The starting design was a nanobody set against a recombinase domain-containing protein from Flavobacterium, and it had no reliably predicted way of sitting on that target. All structures and outcomes here were computed, with each design judged at its modelled interface, and none was measured.

Target sequence: MINDNQKDTIISVLGKHYSPKIIEYLNKKKICNSNGNPFSSASIQKIVSGIQKNDIVELQIVNLVTAVKKRNEKTAKKLQTLL

Starting nanobody: QVQLVESGGGVVQAGGSLRLSCAASGSGYEITNMAWYRQAPGNVRRLVAAILMSTGAANYEDSVRGRFTISRDNAENTVSLQMNSLKPEDTAIYYCNVDAFDEGSLELKNSWGQGTQVTVSS

Modelled complex:
């Protein structure tokens, strides 16, 4: 289950509109809900808010957030060379 | 570009075992997630197991939990799927899937293997 601190990290890294970004990522990986359909924005919001457990989706969110954080850190280091 | 080499598929009797392997290669990439998917005839491709390469944290589809084990080798960028107690319903094409961070472009890339057939006869 995603806790409040983890939710804050997801929002900080992906933004307030995190659901479309997570959904796009899951679709590229062909990860579907139990009906074989893409996850809805409502389902992603429940998982990120800690209301619904989904171990596979939670692991994929961690992977996505980690990659975006790394990209942001490298971009910030490159921008420092302008000073 | 990440290149994937899958191996280990084949024909086996029910109750038997197979070990699938997938090696990811390519300079300038950090492999972050590796997974196995399968597609049975007439069905959509579904996740079987996934592993986070940094921690070894793994997750499984319910129907394979306790029978299949995903494992990693960070030095070789390889993931394996040990499949025990195989059943006819495990018959499918198994696909390796990889997330890789491209250190040059700073983008997360996703790549699929070409698939390996697993057939479990009764």
């Amino acid at each position: 289950m995603i806790n409040d601190n983890q939710k804050d990290t997801i929002i900080s890294v992906l933004g307030k509109h995190y659901s479309p970004k997570i959904i796009e990522y899951l679709n590229k990986k062909k990860i579907c809900n139990s009906n074989g359909n893409p996850f809805s924005s409502a389902s992603i919001q429940k998982i990120v808010s800690g209301i619904q457990k989904n171990d596979i989706v939670e692991l994929q969110i961690v992977n996505l957030v980690t990659a975006v954080k790394k990209r942001n850190e490298k971009t910030a280091k490159k921008l420092q060379t302008l000073l | 570009q990440v290149q994937l080499v899958e191996s280990g598929g084949g024909v086996v009797q029910a109750g038997g075992s197979l070990r699938l392997s997938c090696a990811a290669s390519g300079s300038g990439y950090e492999i972050t997630n590796m997974a196995w998917y399968r597609q049975a005839p007439g069905n959509v491709r579904r996740l079987v197991a996934a592993i986070l390469m940094s921690t070894g944290a793994a997750n499984y589809e319910d129907s394979v939990r306790g029978r299949f084990t995903i494992s990693r080798d960070n030095a070789e960028n390889t993931v394996s799927l040990q499949m025990n107690s195989l059943k006819p319903e495990d018959t499918a094409i198994y696909y390796c899937n990889v997330d890789a961070f491209d250190e040059g472009s700073l983008e997360l890339k996703n790549s699929w293997g070409q698939g390996t057939q697993v057939t479990v006869s009764s």

Residues are numbered sequentially along each chain, without an antibody numbering scheme.

## Mutant 1: positions 30, 99 and 108

With glutamine in place of Glu30 in CDR1, and glutamate in place of Asp99 and tyrosine in place of Leu108 in CDR3, computed binding went down. Neither design settled convincingly on the target, so contacts could not explain the drop. The starting design was kept.

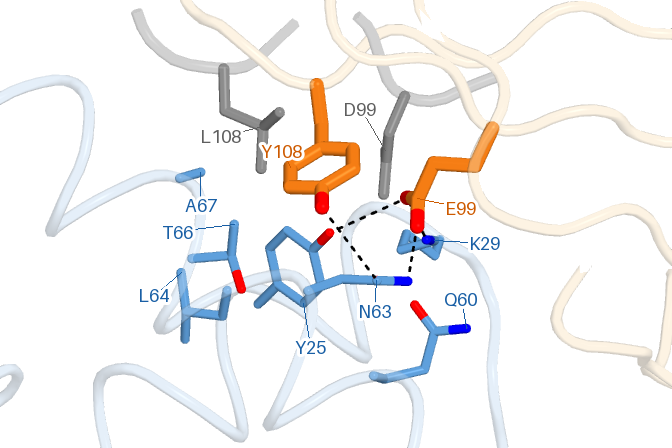
Glutamate in place of Asp99 and tyrosine in place of Leu108 near target Tyr25, Lys29, Asn63 and Ala67, with old side chains gray, new ones orange and target residues blue. Here and below, any dashes link polar atoms that lie close in one sampled model; the discussion ignores those that don't recur across predictions.

## Mutant 2: positions 33 and 109

Glutamine in place of Asn33 in CDR1 and glutamate in place of Lys109 in CDR3 sent computed binding sharply up. A credible pose emerged, with Gln33 hydrogen bonding to target Gln60 and lying against target Asn63. Glu109 made no lasting contact. The longer amide may have supplied reach, and the charge reversal may have suited a lysine-rich target, but neither was tested alone. Both were carried forward.

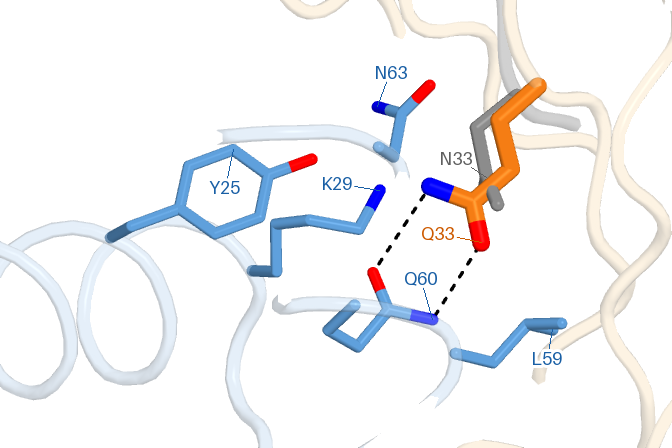
Glutamine in place of Asn33, beside target Tyr25, Gln60 and Asn63.

## Mutant 3: position 110

Threonine in place of Asn110 in CDR3 raised computed binding. The asparagine had only grazed target Lys29, whereas threonine rested against target Lys28, its methyl group plausibly suiting the lysine's hydrocarbon stem. Binder Gln33 also gained a hydrogen bond to target Tyr25, although framework Leu47 left target Ile31. This became the best design so far.

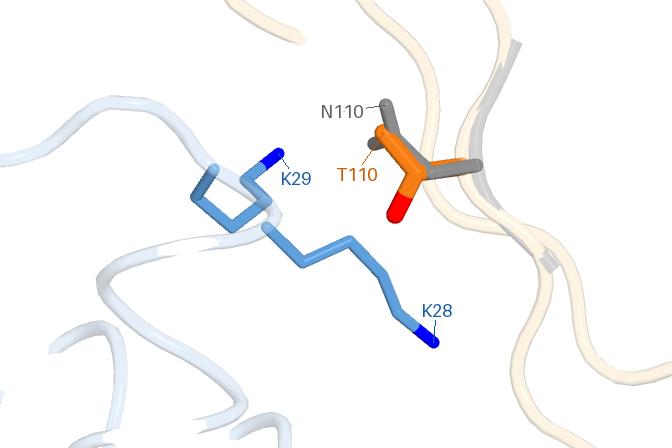
Threonine in place of Asn110, with target Lys28 and Lys29.

## Mutant 4: position 104

Aspartate in place of Gly104 in CDR3 left computed binding about level. Glycine had brushed target Lys78, and the aspartate found no stable partner, so its charge apparently went unused. Glycine stayed.

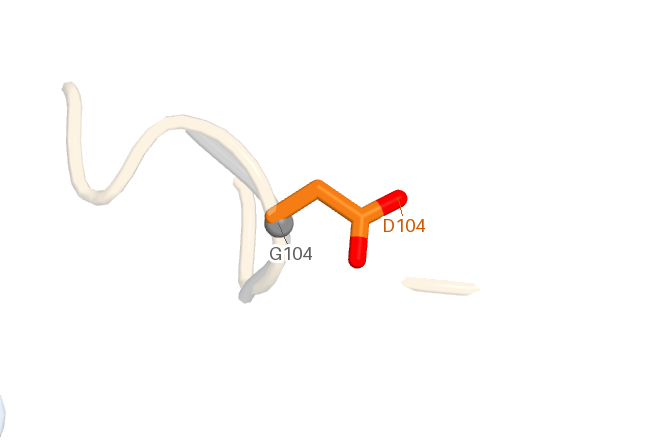
Aspartate in place of Gly104, with no target residue close enough to draw.

## Mutant 5: positions 33, 103 and 110

This mutant carried leucine in place of Gln33, tyrosine in place of Glu103 and asparagine in place of Thr110, and computed binding fell steeply. The nanobody adopted a different pose. Position 33 traded its hydrogen bonds to target Tyr25 and Gln60 for packing on Thr75 and Leu79. In CDR3, position 103 gave up a salt bridge to target Lys74 and lay against Lys21, Glu24 and Leu64, while Asn110 hardly reached target Lys78. The lost polar contacts had probably helped hold the earlier orientation. None of these substitutions was kept.

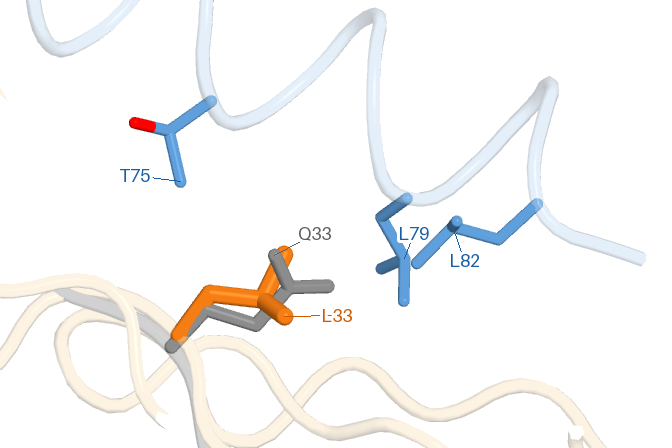
Leucine in place of Gln33 near target Thr75, Leu79 and Leu82, with the old binder laid onto the new pose.

## Mutant 6: positions 51 and 101

Serine in place of Ile51 in CDR2, together with isoleucine in place of Phe101 in CDR3, brought computed binding far down. The phenyl ring had covered target Ala67, Lys70, Arg71 and Lys74, but isoleucine reached only Ala67 and Lys70. Ser51 lost a faint touch on target Leu59. Binder Glu30 gained packing on target Lys70 and a salt bridge to Lys74, evidently too little to compensate. The missing ring was a likely cause, though the serine may have contributed. Both were dropped.

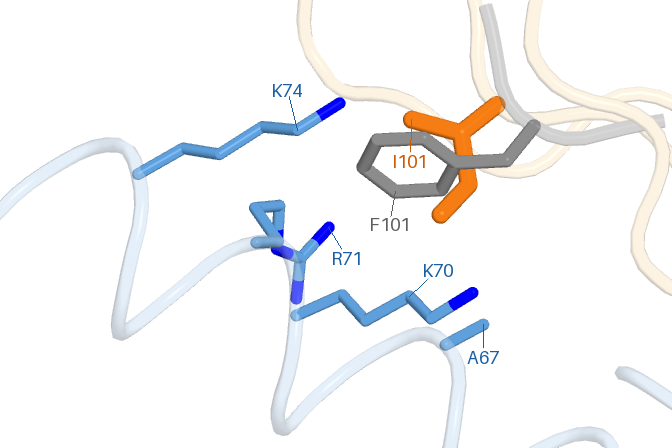
Isoleucine in place of Phe101, with target Ala67, Lys70, Arg71 and Lys74.

## Mutant 7: position 108

With aspartate in place of Leu108, computed binding dropped heavily. Leucine had nestled against target Tyr25 and Ala67, and aspartate exchanged that for a salt bridge to target Arg71. Binder Leu106 gained a backbone hydrogen bond to that arginine but stopped packing on it. Binder Phe101 also left target Ala67, and Gln33 lost its bond to target Tyr25. The leucine seemed to support its neighbours' contacts as well as its own, and it was retained.

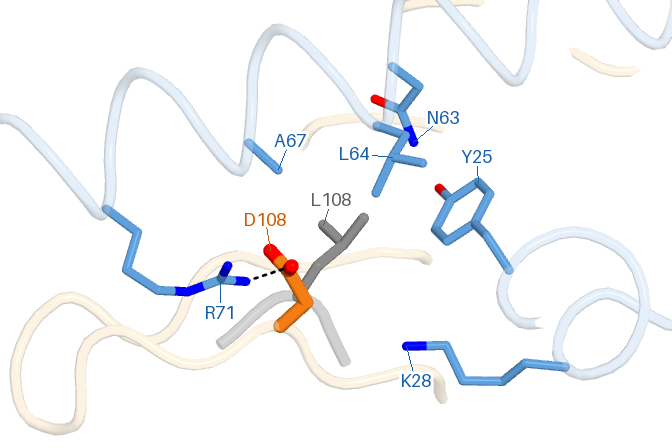
Aspartate in place of Leu108, among target Tyr25, Ala67 and Arg71.

## Mutant 8: positions 30 and 108

Aspartate in place of Glu30, paired with tyrosine in place of Leu108, lowered computed binding greatly. Position 30 kept its salt bridge to target Lys70, while Tyr108 held target Ala67 but lost Tyr25. Binder Gln33, Phe101 and Leu106 shed the same contacts as in mutant 7. That repetition pointed to a need for leucine's shape at 108, without clearing Asp30. The pair was set aside.

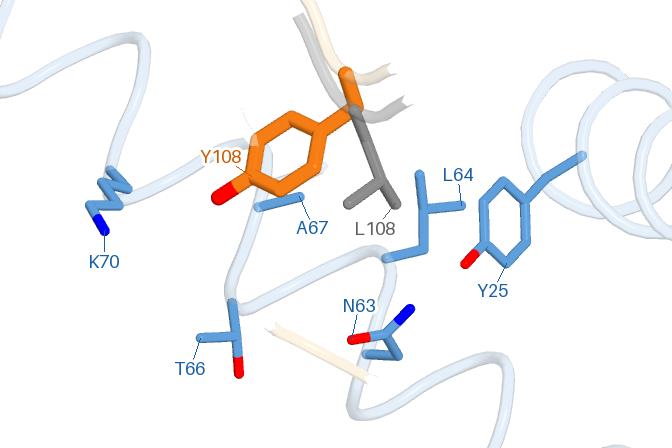
Tyrosine in place of Leu108, near target Tyr25, Ala67 and Lys70.

## Mutant 9: positions 33 and 110

Methionine in place of Gln33 and asparagine in place of Thr110 took computed binding a long way down. No dependable pose remained. Methionine has roughly glutamine's length but lacks the amide that had bonded to target Tyr25 and Gln60. Asparagine at 110 had supported a pose in mutant 2, so I suspected position 33 most. Neither substitution went forward.

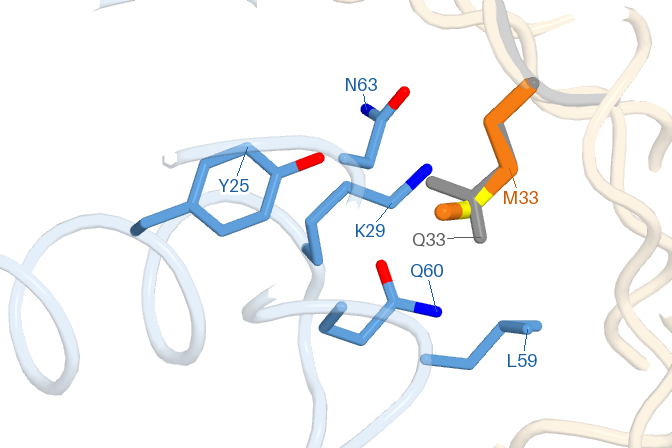
Methionine in place of Gln33 near target Tyr25, Gln60 and Asn63, with the mutant laid onto the earlier design's pose.

## Mutant 10: positions 101 and 110

Given tryptophan in place of Phe101 and aspartate in place of Thr110, computed binding declined. The larger ring kept target Ala67, Lys70 and Arg71 but missed Lys74. Asp110 merely skimmed target Lys28 and Lys29, forming no salt bridge. Binder Leu47 regained target Ile31 and Gln33 lost its bond to target Tyr25, reversing the shifts of mutant 3. Either substitution could have been responsible, and mutant 3 remained the best design so far.

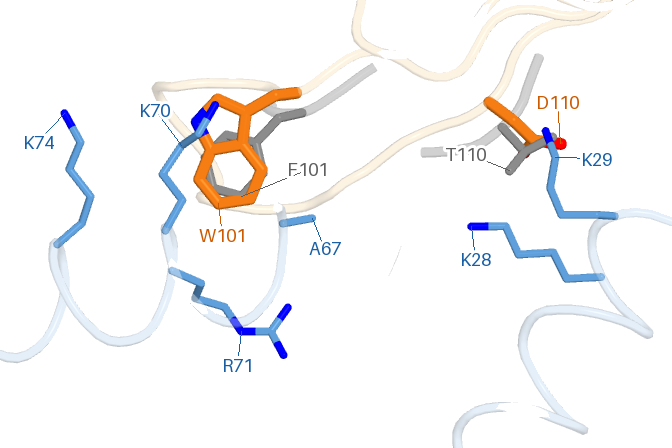
Tryptophan in place of Phe101 and aspartate in place of Thr110, with target Lys28, Lys29, Ala67, Lys70, Arg71 and Lys74.

## Mutant 11: positions 52, 59 and 110

With isoleucine in place of Leu52 and arginine in place of Asn59 in CDR2, plus isoleucine in place of Thr110, computed binding went up. Ile110 extended threonine's contact with target Lys28 to Tyr25 and Lys29, as might suit a larger nonpolar branch. Ile52 kept target Leu59 and Asn63 but let go of Val62. Binder Asn59 had packed on target Asp55 and Ile56 and hydrogen bonded to the Asp55 backbone; arginine lay along target Asp55 and Leu59 instead. Credit could not be divided, and all three entered the best design so far.

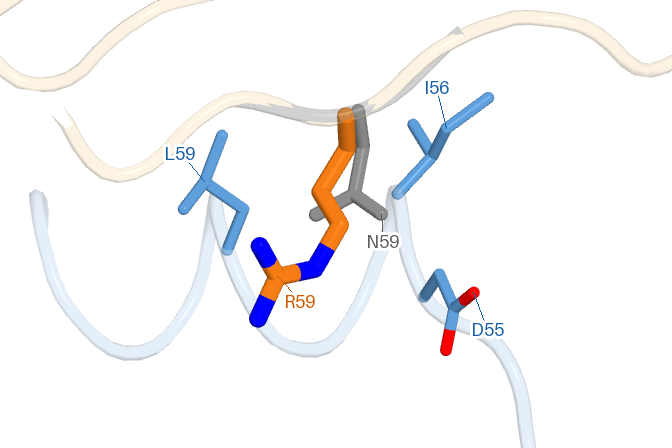
Arginine in place of Asn59, beside target Asp55, Ile56 and Leu59.

## Mutant 12: position 107

Aspartate in place of Glu107 in CDR3 made little difference to computed binding. Both acids formed a salt bridge with target Arg71, suggesting that the pairing tolerated either length. Glutamate was kept.

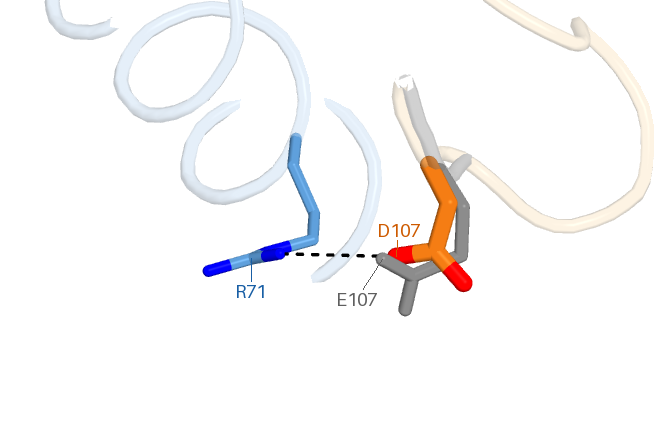
Aspartate in place of Glu107, with target Arg71.

## Mutant 13: position 51

Tyrosine in place of Ile51 pushed computed binding down. The slight contact with target Leu59 vanished, while framework Arg45 came to rest on target Lys30. These changes hardly explained the loss. Since serine had also appeared here in a poorer mutant, isoleucine may have helped shape CDR2, and it stayed.

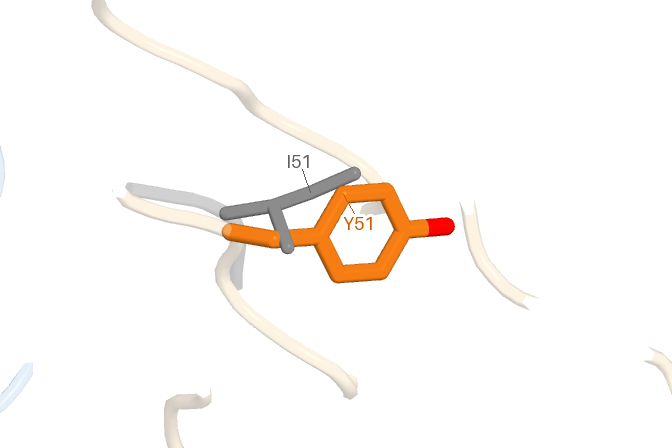
Tyrosine in place of Ile51, with no target residue near enough to show.

## Mutant 14: position 59

With leucine in place of Arg59, computed binding fell sharply. Leucine kept the packing on target Asp55 and Leu59 and even added Ile56. Binder Arg45 reached target Lys30, but Gln33 lost its bond to target Tyr25. Target Asp55 may have preferred a polar neighbour such as arginine or the earlier asparagine, although arginine had shown no salt bridge. Arginine was retained.

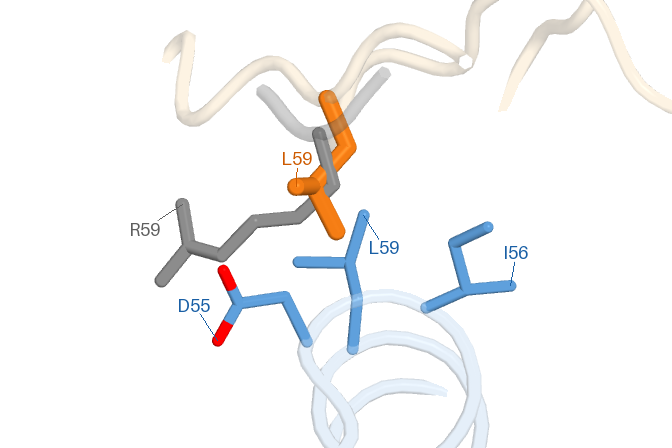
Leucine in place of Arg59, against target Asp55, Ile56 and Leu59.

## Mutant 15: position 106

Phenylalanine in place of Leu106 in CDR3 held computed binding roughly steady. Leucine had lain on target Arg71 and Lys74, and the ring spread further, to Thr75 and Lys78. That extra surface apparently offered little, so leucine remained.

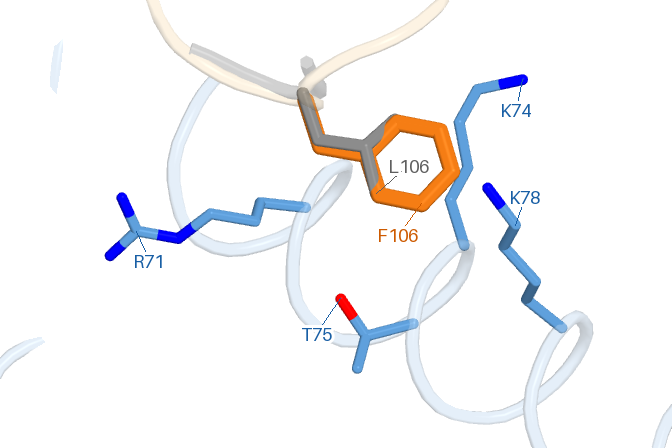
Phenylalanine in place of Leu106, with target Arg71, Lys74, Thr75 and Lys78.

## Mutant 16: position 104

Alanine in place of Gly104 left computed binding essentially unchanged. Like glycine, it only brushed target Lys78, consistent with a tolerant position at the interface's edge. It was not adopted.

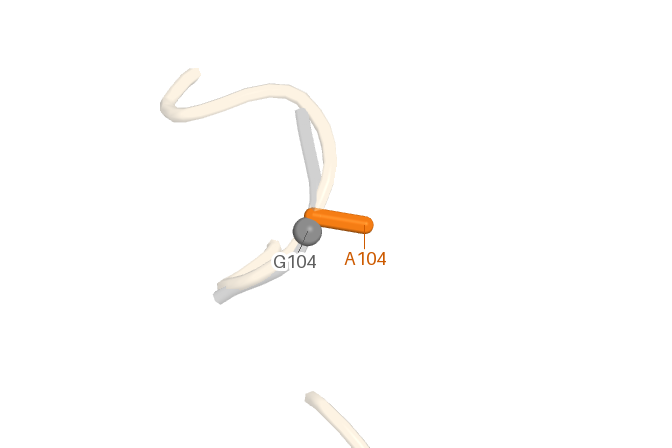
Alanine in place of Gly104, with no target residue within drawing range.

## The resulting design

Mutant 11 was the best overall, with a confidently modelled interface and computed binding far above the start. Its substitutions left it with Gln33, Ile52, Arg59, Glu109 and Ile110.

Final nanobody: QVQLVESGGGVVQAGGSLRLSCAASGSGYEITQMAWYRQAPGNVRRLVAAIIMSTGAARYEDSVRGRFTISRDNAENTVSLQMNSLKPEDTAIYYCNVDAFDEGSLELEISWGQGTQVTVSS

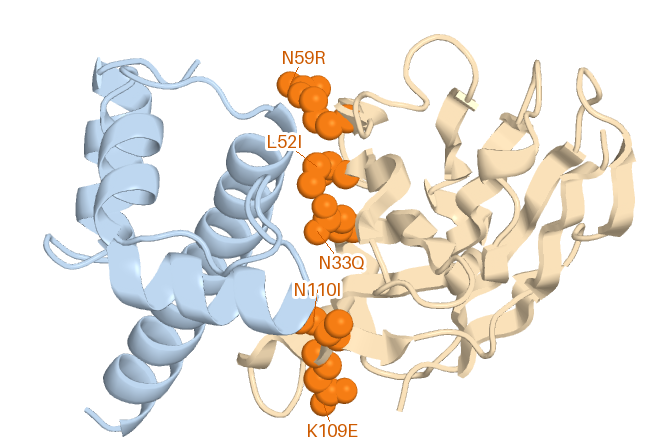
The whole final complex, with the target pale blue, the binder pale orange and side chains that differ from the start as orange spheres.

## What the target wanted

The predictions favored a polar centre flanked by nonpolar packing on a largely helical, basic surface. Binder Gln33 hydrogen bonded to target Tyr25 and Gln60. Binder Asp99 bonded to target Tyr25 and Asn63 and paired with Lys29, with binder Thr32, Tyr37 and Asn97 extending that network, though these contacts were never tested individually.

Around this centre, the favored binder residues were leucine at 108 against target Tyr25 and Ala67, phenylalanine at 101 across the target helix from Ala67 to Lys74, and a branched side chain, threonine or isoleucine, at 110 on target Lys28. Binder acids at 30, 103 and 107 met target Lys70, Lys74 and Arg71, respectively. CDR2 did best with isoleucine at 51 and arginine at 59, while 104, 106 and 107 tolerated the substitutions tried.

The predictions argued against aspartate at 108, leucine at 59 and tyrosine at 51. From combined substitutions, they also cautioned against nonpolar residues at 33, tyrosine at 108 and replacing Phe101. Added salt bridges or wider packing did not reliably raise computed binding, and it went down in every mutant that broke the bond between binder Gln33 and target Tyr25.